# Design review: a minibinder against Nitrosopumilaceae RelE

## The target surface

The surface under review belongs to a RelE protein from Nitrosopumilaceae. It spans a face of beta strands, an adjoining loop and the start of a helix, with hydrophobic side chains set among charged ones, many of them basic. The binder is a helical protein of 94 residues.

Target sequence, possibly one domain of the protein: MKWTAIWSPRAQIELDKLPPEDIKRILKKTDDVEENPFLYLERLINSPFFKFRVGYYRIIVDVVNDKLMLHLLKVKKRSRVYD

Starting binder: GEEEEEEEREDREDTVEFIVYIVVEMLEANGEDNEEIVDRVAEIIEEILKKNPGNRKQIIEELRELVSDNPKAKKIIEKAIEKAMKKLKEEESQ

Predicted starting complex, target first:
């Protein structure tokens, strides 16, 4: 059973703005998530959406179980307000 | 603790942003507003408002702020908020 990750146009724009090394890490992790999503996806607190992490980045996902699709909706650097 | 509160806030903010994102994508696919878009978005808004009873006003204001520059999305969001709030009021009255 294979899941397919689909980058939304907005998420693609956000991804393209990142440093190349970070883009590479995110895409590599996305491949791992496609192979076994439940190992990496965490549900957002009080939300129907999911996320996975790559370093300090959060990738927000809408999971479409019926179609085995992962819609990658946003790439956000975690705000570490603590720094 | 403080870190859990920050993660909850970030997750709420991300969810609100994605509600708007869904509206915009459905508008691009279907043109002007239609009842299916409003119904889908209202279900999502109802869910987040139900799970975040102490933050409903803030969530609604964030939704409105994100669509302030997009009249078509604003129309859908306002209709969806109205529908979601009506459903929540009915459920909480039981």
């Amino acid at each position: 059973m294979k899941w397919t990750a689909i980058w939304s146009p907005r998420a693609q724009i956000e991804l393209d703005k990142l440093p190349p090394e970070d883009i590479k890490r995110i895409l590599k992790k996305t491949d791992d998530v496609e192979e076994n999503p439940f190992l990496y996806l965490e549900r957002l607190i009080n939300s129907p959406f999911f996320k996975f992490r790559v370093g300090y980045y959060r990738i927000i996902v809408d999971v479409v179980n019926d179609k085995l699709m992962l819609h990658l909706l946003k790439v956000k650097k975690r705000s570490r307000v603590y720094d | 603790g403080e870190e859990e509160e920050e993660e909850e806030r970030e997750d709420r903010e991300d969810t609100v942003e994605f509600i708007v994102y869904i509206v915009v994508e459905m508008l691009e696919a279907n043109g002007e507003d239609n009842e299916e878009i409003v119904d889908r978005v209202a279900e999502i808004i109802e869910e987040i408002l139900k799970k975040n009873p102490g933050n409903r006003k803030q969530i609604i204001e964030e939704l409105r702020e994100l669509v302030s520059d997009n009249p078509k999305a604003k129309k859908i969001i306002e209709k969806a908020i109205e529908k979601a709030m009506k459903k929540l009021k009915e459920e909480e009255s039981q």

All structures and outcomes here are model predictions, untested at the bench. Each variant is built on and compared with the working design, the best so far, which changes only when a variant is predicted to beat it. Swaps always refer to the binder.

## The binder's first two helices

G31E replaces a loop glycine in the starting binder, which has no reliably modelled position on the target and so no contacts to assign. The swap is predicted to be affinity-neutral. The glutamate version is no easier to place, and the starting sequence remains the working design.

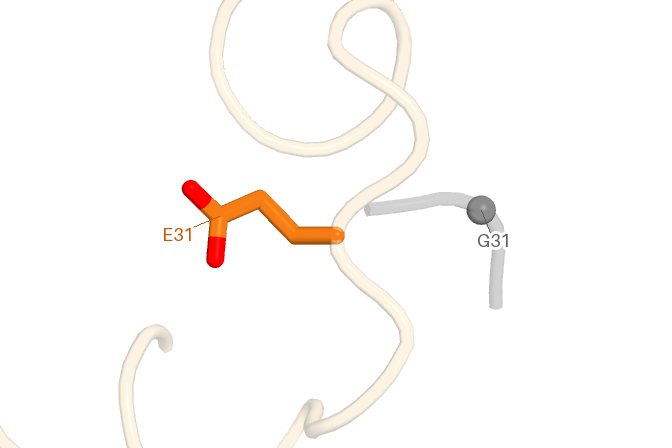
G31E, with the old binder laid onto the new pose and no target residue near enough to draw; close-ups show old side chains in gray, new ones in orange and target residues in blue. These views use one predicted model apiece and draw its polar contacts as dashes; the text goes by what most predictions agree on, which may be fewer bonds.

R9S removes a positive charge from helix 1, again with no known contacts. The predicted verdict is an equivalent binder. Its placement stays uncertain, so little can be learned about this position.

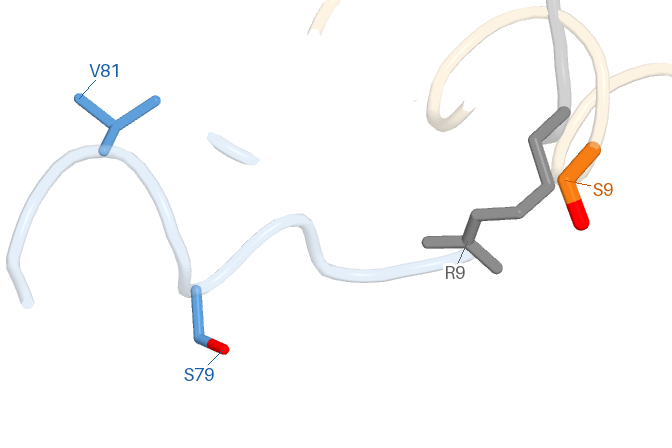
R9S, with target Ser79 and Val81.

K51N exchanges a helix 2 lysine, also without assignable contacts, for a shorter, neutral amide. This variant is predicted to bind more strongly and becomes the working design. The complex now takes a defined shape, with binder Asn51 resting against Asn46 in the target's loop. Asparagine may fit there more easily, and shedding a positive charge may help near a basic surface.

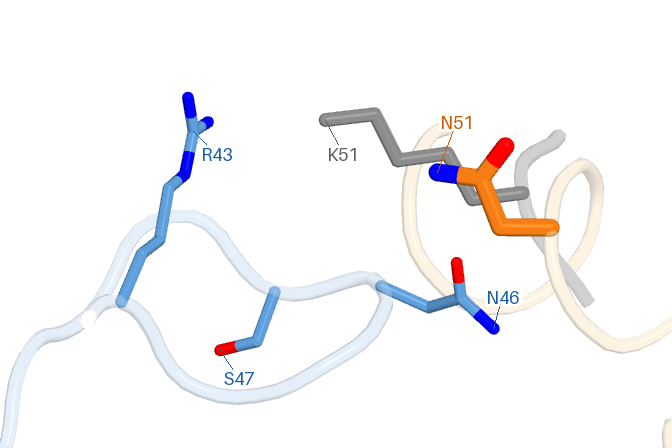
K51N, with target Arg43, Asn46 and Ser47.

E7Y puts an aromatic ring in place of a helix 1 glutamate that forms salt bridges with target Lys51 and Arg53, while lying near the like-charged target Glu42. There is reason to expect weaker binding, and the swap is dropped. The model can no longer place the binder reliably. Those salt bridges, which tyrosine cannot make, probably outweigh any repulsion from Glu42.

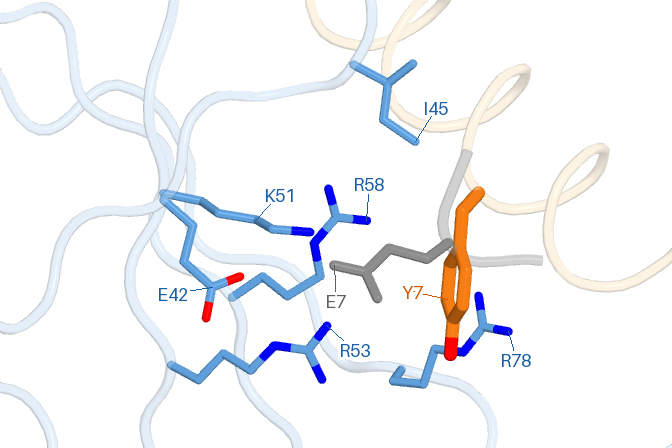
E7Y, with target Glu42, Ile45, Lys51, Arg53, Arg58 and Arg78.

D11I/E13Q removes two acids from helix 1. Binder Asp11 lies against target Leu44 and Ile45, hydrogen-bonds to the Ile45 backbone and pairs with target Lys51 and Arg58; binder Glu13 has no lasting contact. Recognition of the target is predicted to deteriorate, so neither swap is kept. The binding pose again becomes uncertain. Asp11 is the likelier loss, since isoleucine can supply neither its charge nor its side-chain hydrogen bond.

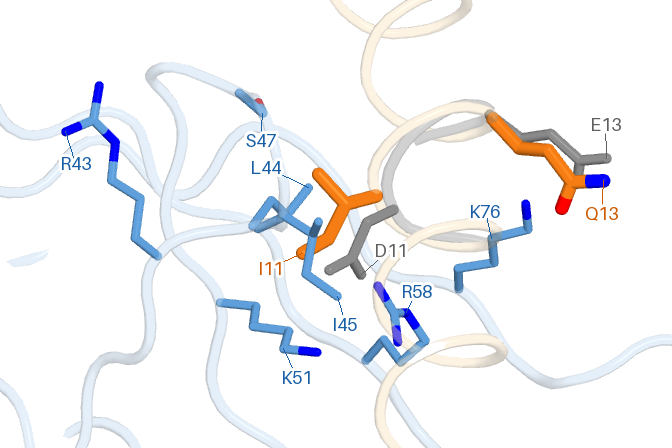
D11I/E13Q laid onto the earlier design's pose, with target residues including Leu44, Ile45, Lys51 and Arg58.

## Target Phe49 and its surroundings

F18A/I44K changes two hydrophobic residues. Phe18 in helix 1 touches target Phe49, Ile60, Leu73 and Lys74, and Ile44 in helix 2 touches Phe49. Carrying both swaps, the binder is greatly improved in predicted binding and becomes the working design.

Binder Ala18 touches only Phe49, while Lys44 lies along target Pro48 and Phe49 and pairs with target Asp62. Elsewhere, binder Asp14 gains a salt bridge to target Lys74, Ile19 reaches Phe49 and Glu25 reaches target Ser8. Removing the ring may let helix 1 settle more fully onto the target, though the two swaps cannot be credited separately.

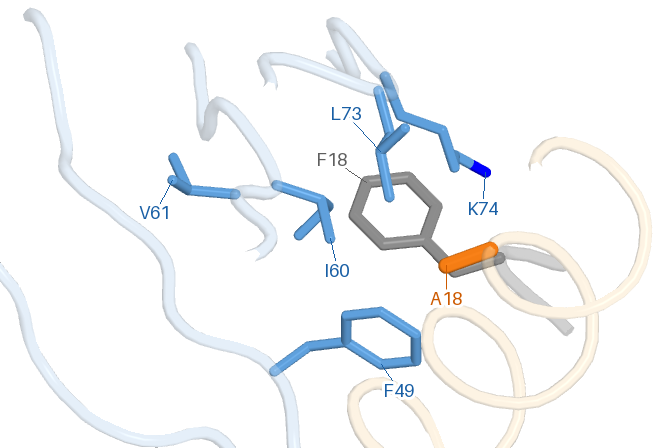
F18A, with target Phe49, Ile60, Val61, Leu73 and Lys74.

D11G/E28M strips the side chain from Asp11, which links target Leu44, Ile45, Lys51 and Arg58, and replaces Glu28, a helix 1 residue with no regular partner. The pair is predicted to reduce affinity sharply and is discarded. Binder Gly11 only grazes Leu44 and Ile45, and Met28 finds no partner. Binder Glu7 and Asp14 lose salt bridges to target Lys51 and Lys74, respectively, although Glu17 gains one to target Lys76. Losing the aspartate is again the likely cause, perhaps compounded by glycine loosening the helix.

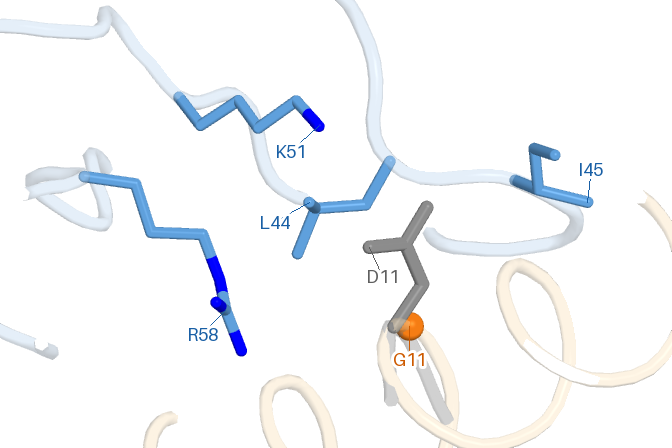
D11G, with target Leu44, Ile45, Lys51 and Arg58.

T15S/V24M/E78D trims helix 1 Thr15, which hydrogen-bonds to target Ser47 and touches both it and Phe49. Val24 in helix 1 and Glu78 in helix 4 have no persistent contacts. The modelled verdict is an equivalent binder, leaving the working design as it is. Binder Ser15 keeps the hydrogen bond and the Phe49 contact, suggesting that threonine's methyl group is dispensable. The other two positions stay unengaged.

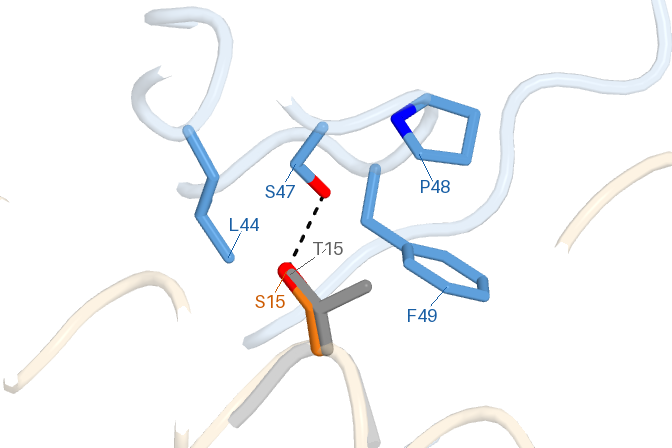
T15S, with target Leu44, Ser47, Pro48 and Phe49.

T15S/Y21D/V24L repeats the trim beside target Ser47, lengthens the unengaged Val24 and replaces helix 1 Tyr21, which lies against target Arg10 and Lys74. This variant is predicted to be a stronger binder, and all three swaps go forward. Binder Ser15 behaves as before, Asp21 forms a salt bridge with Lys74, and Leu24 reaches Arg10. Binder Asp14 gives up its bridge to Lys74 and touches target Lys76, while Glu17 engages both lysines. An added acid plausibly suits this basic area, but Leu24 may share the credit.

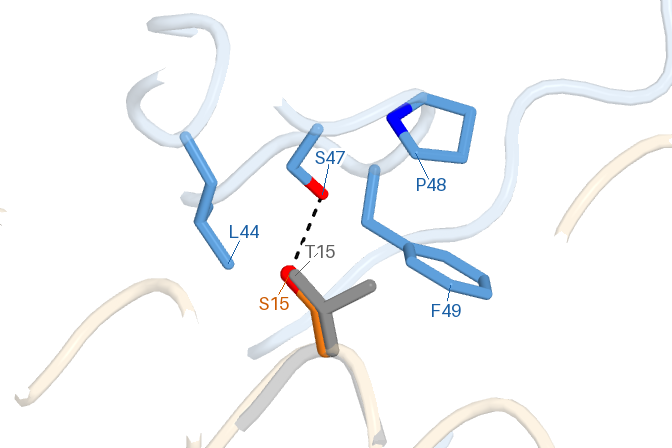
T15S in the T15S/Y21D/V24L variant, with target Leu44, Ser47, Pro48 and Phe49.

R9D/S15W reverses the charge of Arg9, which has no stable contact, and greatly enlarges Ser15, the partner of target Ser47 and Phe49. Binding is expected to be much weaker, and the pair is set aside. Binder Asp9 remains unengaged. Trp15 touches target Leu44, Ser47 and Phe49 and hydrogen-bonds to the Ile45 backbone, but the bond to Ser47 disappears and binder Glu7 leaves Ile45. Despite its wider reach, the indole probably disturbs the fit against this loop.

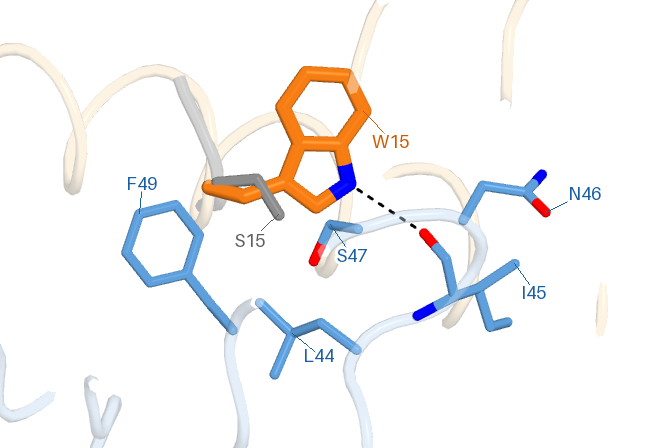
S15W, with target Leu44, Ile45, Asn46, Ser47 and Phe49.

## The Pro48 edge and the basic flank

E47V replaces a helix 2 glutamate that pairs with target Arg43 and touches Pro48. Recognition is predicted to continue essentially unaltered, and the swap is not adopted. Valine keeps the Pro48 contact without the salt bridge, so that charge pair appears to contribute little.

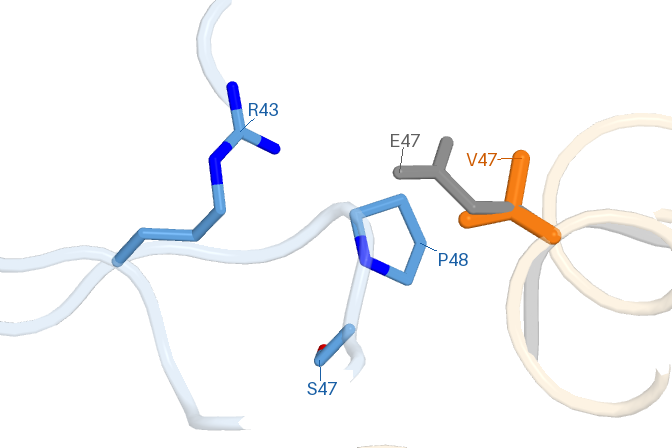
E47V, with target Arg43, Ser47 and Pro48.

D21N/L24R neutralizes Asp21, the partner of target Lys74, and puts a positive charge at Leu24, which touches target Arg10. With these swaps, the binder is severely impaired in predicted binding, and neither is retained. Binder Asn21 trades the salt bridge for a hydrogen bond to the target Leu73 backbone, and Arg24 sits close to the like-charged Arg10. New salt bridges appear elsewhere, but binder Glu7, Asp14 and Ser15 all lose contacts. Repulsion between the arginines is a plausible cause, though it is not isolated.

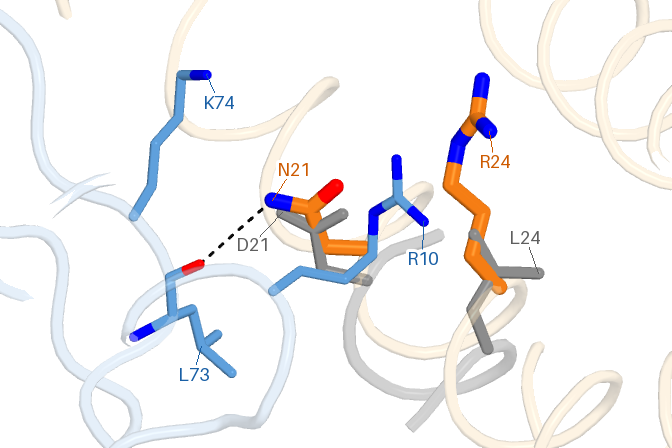
D21N/L24R, with target Arg10, Leu73 and Lys74.

E28S/E47T removes two acids: Glu28, which by now pairs with target Arg10, and Glu47, which meets target Arg43 and Pro48. The change is computed to be affinity-neutral, and the working design stands. Binder Ser28 has no regular partner, and Thr47 keeps only Pro48. Both salt bridges seem expendable, perhaps because water competes well for such pairs at an interface's edge.

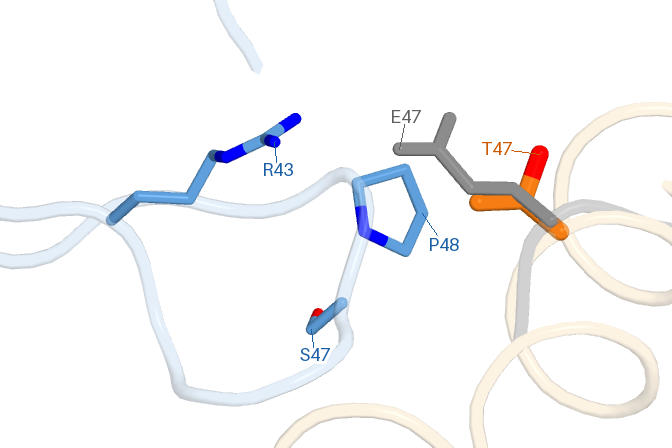
E47T, with target Arg43, Ser47 and Pro48.

D14E/I19H/L24I alters three helix 1 contacts. Asp14 pairs with target Arg58 and Lys76 and touches Ile60, while Ile19 meets target Phe49 and Leu24 meets Arg10. The predicted verdict is a badly impaired binder, and the variant is dropped. No dependable pose remains to show why. The longer acid may be misaligned, or histidine may be too polar beside Phe49, and a role for binder Ile24 cannot be excluded.

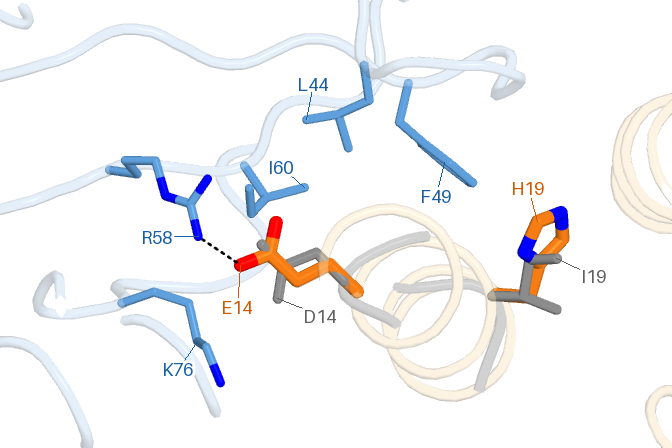
D14E/I19H, with target Leu44, Phe49, Arg58, Ile60 and Lys76.

E8Q/E13D/K44E changes helix 1 Glu8, which touches target Ile45 and hydrogen-bonds to Asn46, along with the unengaged Glu13. It also reverses the charge of Lys44, which lies on target Pro48 and Phe49 and pairs with Asp62. This variant is modelled as a weaker binder and is not kept. Binder Gln8 retains Ile45 but loses the hydrogen bond, Asp13 stays unengaged, and Ser15 leaves Phe49. Binder Glu44 keeps the nonpolar contacts but faces the like charge of Asp62. That repulsion and the lost hydrogen bond may both matter.

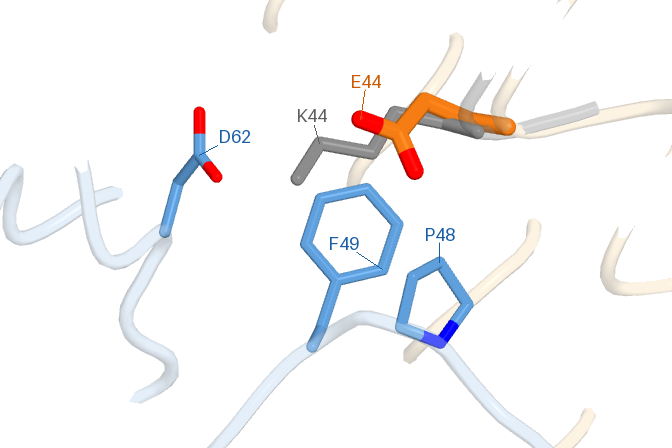
K44E, with target Pro48, Phe49 and Asp62.

E17Q/K44S neutralizes both Glu17, which pairs with target Lys74 and Lys76, and Lys44, the partner of target Asp62. Binding is expected to be neither stronger nor weaker, so the working design is unchanged. Binder Gln17 still touches Lys74 and Ser44 still touches Phe49, but their salt bridges are gone, as is that of binder Asp21. This suggests that the earlier F18A/I44K gain does not rest on the bridge to Asp62.

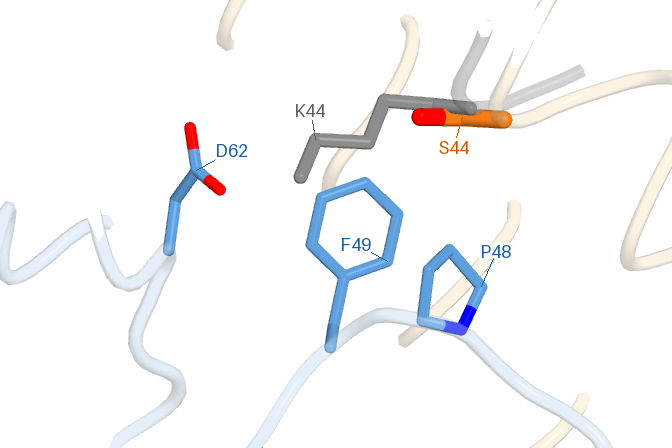
K44S, with target Pro48, Phe49 and Asp62.

## The strand face and the helix at Arg10

A18Y/I48L/Q58E places a ring at Ala18, which touches target Phe49. It also changes Ile48, a helix 2 neighbour of target Pro48, and the unengaged Gln58 in helix 3. Recognition is predicted to deteriorate, and the variant is discarded.

Binder Tyr18 reaches target Phe49, Ile60 and Lys74 and hydrogen-bonds to Lys76; Leu48 keeps Pro48, and Glu58 has no partner. Binder Glu7 and Glu10 gain salt bridges, but Glu7 and Asp11 both lose hold of target Ile45, including Asp11's backbone hydrogen bond. As suspected for phenylalanine, a ring here may push helix 1 out of its preferred position.

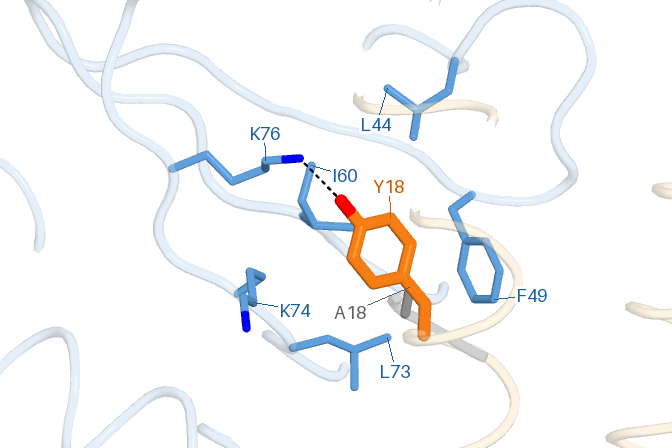
A18Y, with target Leu44, Phe49, Ile60, Leu73, Lys74 and Lys76.

E25D/I48L shortens helix 1 Glu25, which touches target Ser8 and Pro9, and repeats the swap beside target Pro48. Carrying this pair, the binder is improved in predicted binding and becomes the working design.

Binder Asp25 hydrogen-bonds to Ser8 and the target Arg10 backbone, pairs with the Arg10 side chain and touches Pro9. Binder Leu48 moves to target Ser47, Asp21 shifts toward Arg10, and Arg40 gains a hydrogen bond to target His71. The short acid seems well suited to capping the start of the target helix, where backbone amides are exposed, although I48L may contribute.

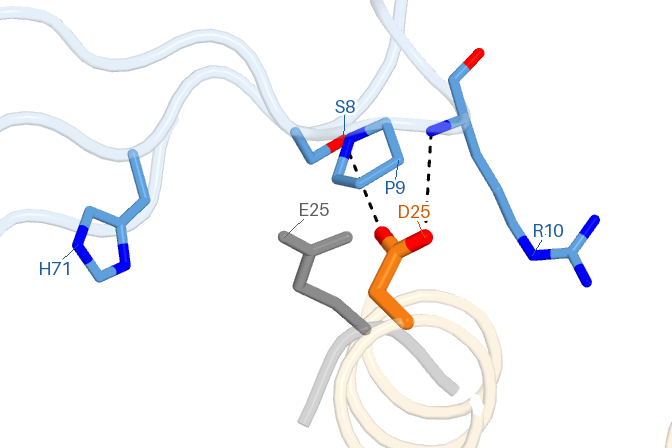
E25D, with target Ser8, Pro9, Arg10 and His71.

D21A/I22M/I60Q removes the charge of Asp21, which touches target Arg10 and pairs with Lys74 but lies near the like-charged target Glu14. Ile22 in helix 1 touches target Phe49 and Leu73, and binder Ile60 in helix 3 has no lasting contact. The combination is predicted to be affinity-neutral and is not adopted. Binder Ala21 touches Lys74, Met22 keeps both hydrophobic partners, and Gln60 stays unengaged. Binder Glu17 loses its bridge to Lys74, and Arg40 its links to target Asp62 and His71. Relief from Glu14 may offset these losses; either way, position 21 does not appear to need a charge.

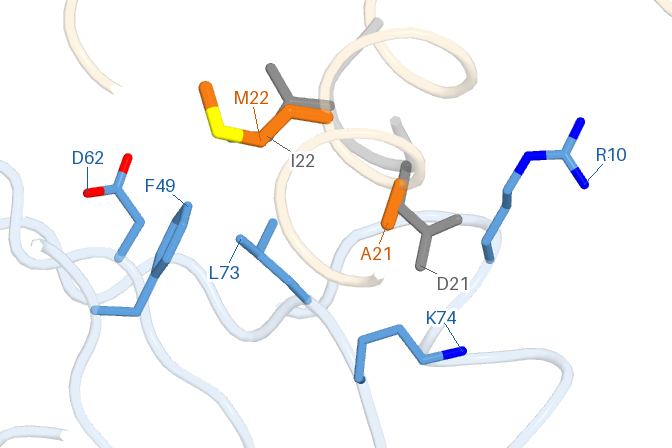
I22M/D21A, with target Arg10, Phe49, Asp62, Leu73 and Lys74.

## The resulting complex

The best design overall carries T15S/F18A/Y21D/V24L/E25D/I44K/I48L/K51N. It is predicted to bind far better than the starting sequence, with a confidently modelled interface.

Final binder: GEEEEEEEREDREDSVEAIVDIVLDMLEANGEDNEEIVDRVAEKIEELLKNNPGNRKQIIEELRELVSDNPKAKKIIEKAIEKAMKKLKEEESQ

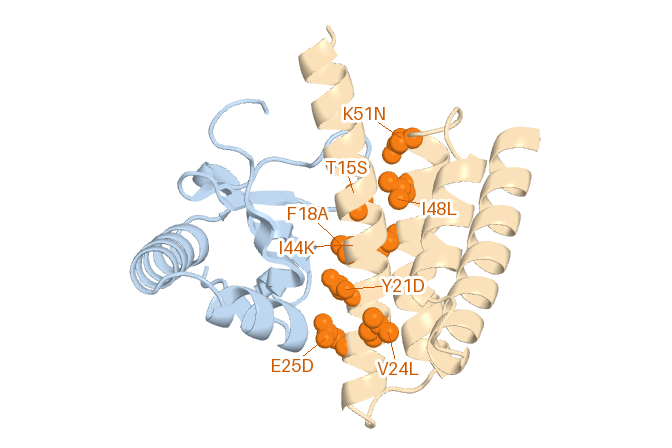
The whole final complex, with the target in pale blue, the binder in pale orange and side chains that differ from the start as orange spheres.

## What this target wants

The predictions favor a helix that presents acids to the target's basic residues. Binder Glu7 and Asp11 have the best support, together engaging target Lys51, Arg53, Arg58 and the Ile45 backbone. Asp14 beside target Arg58 and Lys76, and Asp25 at target Ser8 and Arg10, also look worth keeping, though neither is tested alone.

Around target Phe49, the models favor a small hydroxyl side chain at binder position 15, alanine at 18 and hydrophobic residues at 19 and 22. On helix 2, they prefer asparagine to lysine at 51, beside target Asn46. The salt bridges from binder positions 17, 21, 28, 44 and 47 appear optional.

The predictions argue against removing the acids at binder positions 7 and 11. On the evidence of combined swaps, they also disfavor bulky rings at 15 or 18, a positive charge at 24 facing target Arg10, and a negative charge at 44 facing target Asp62.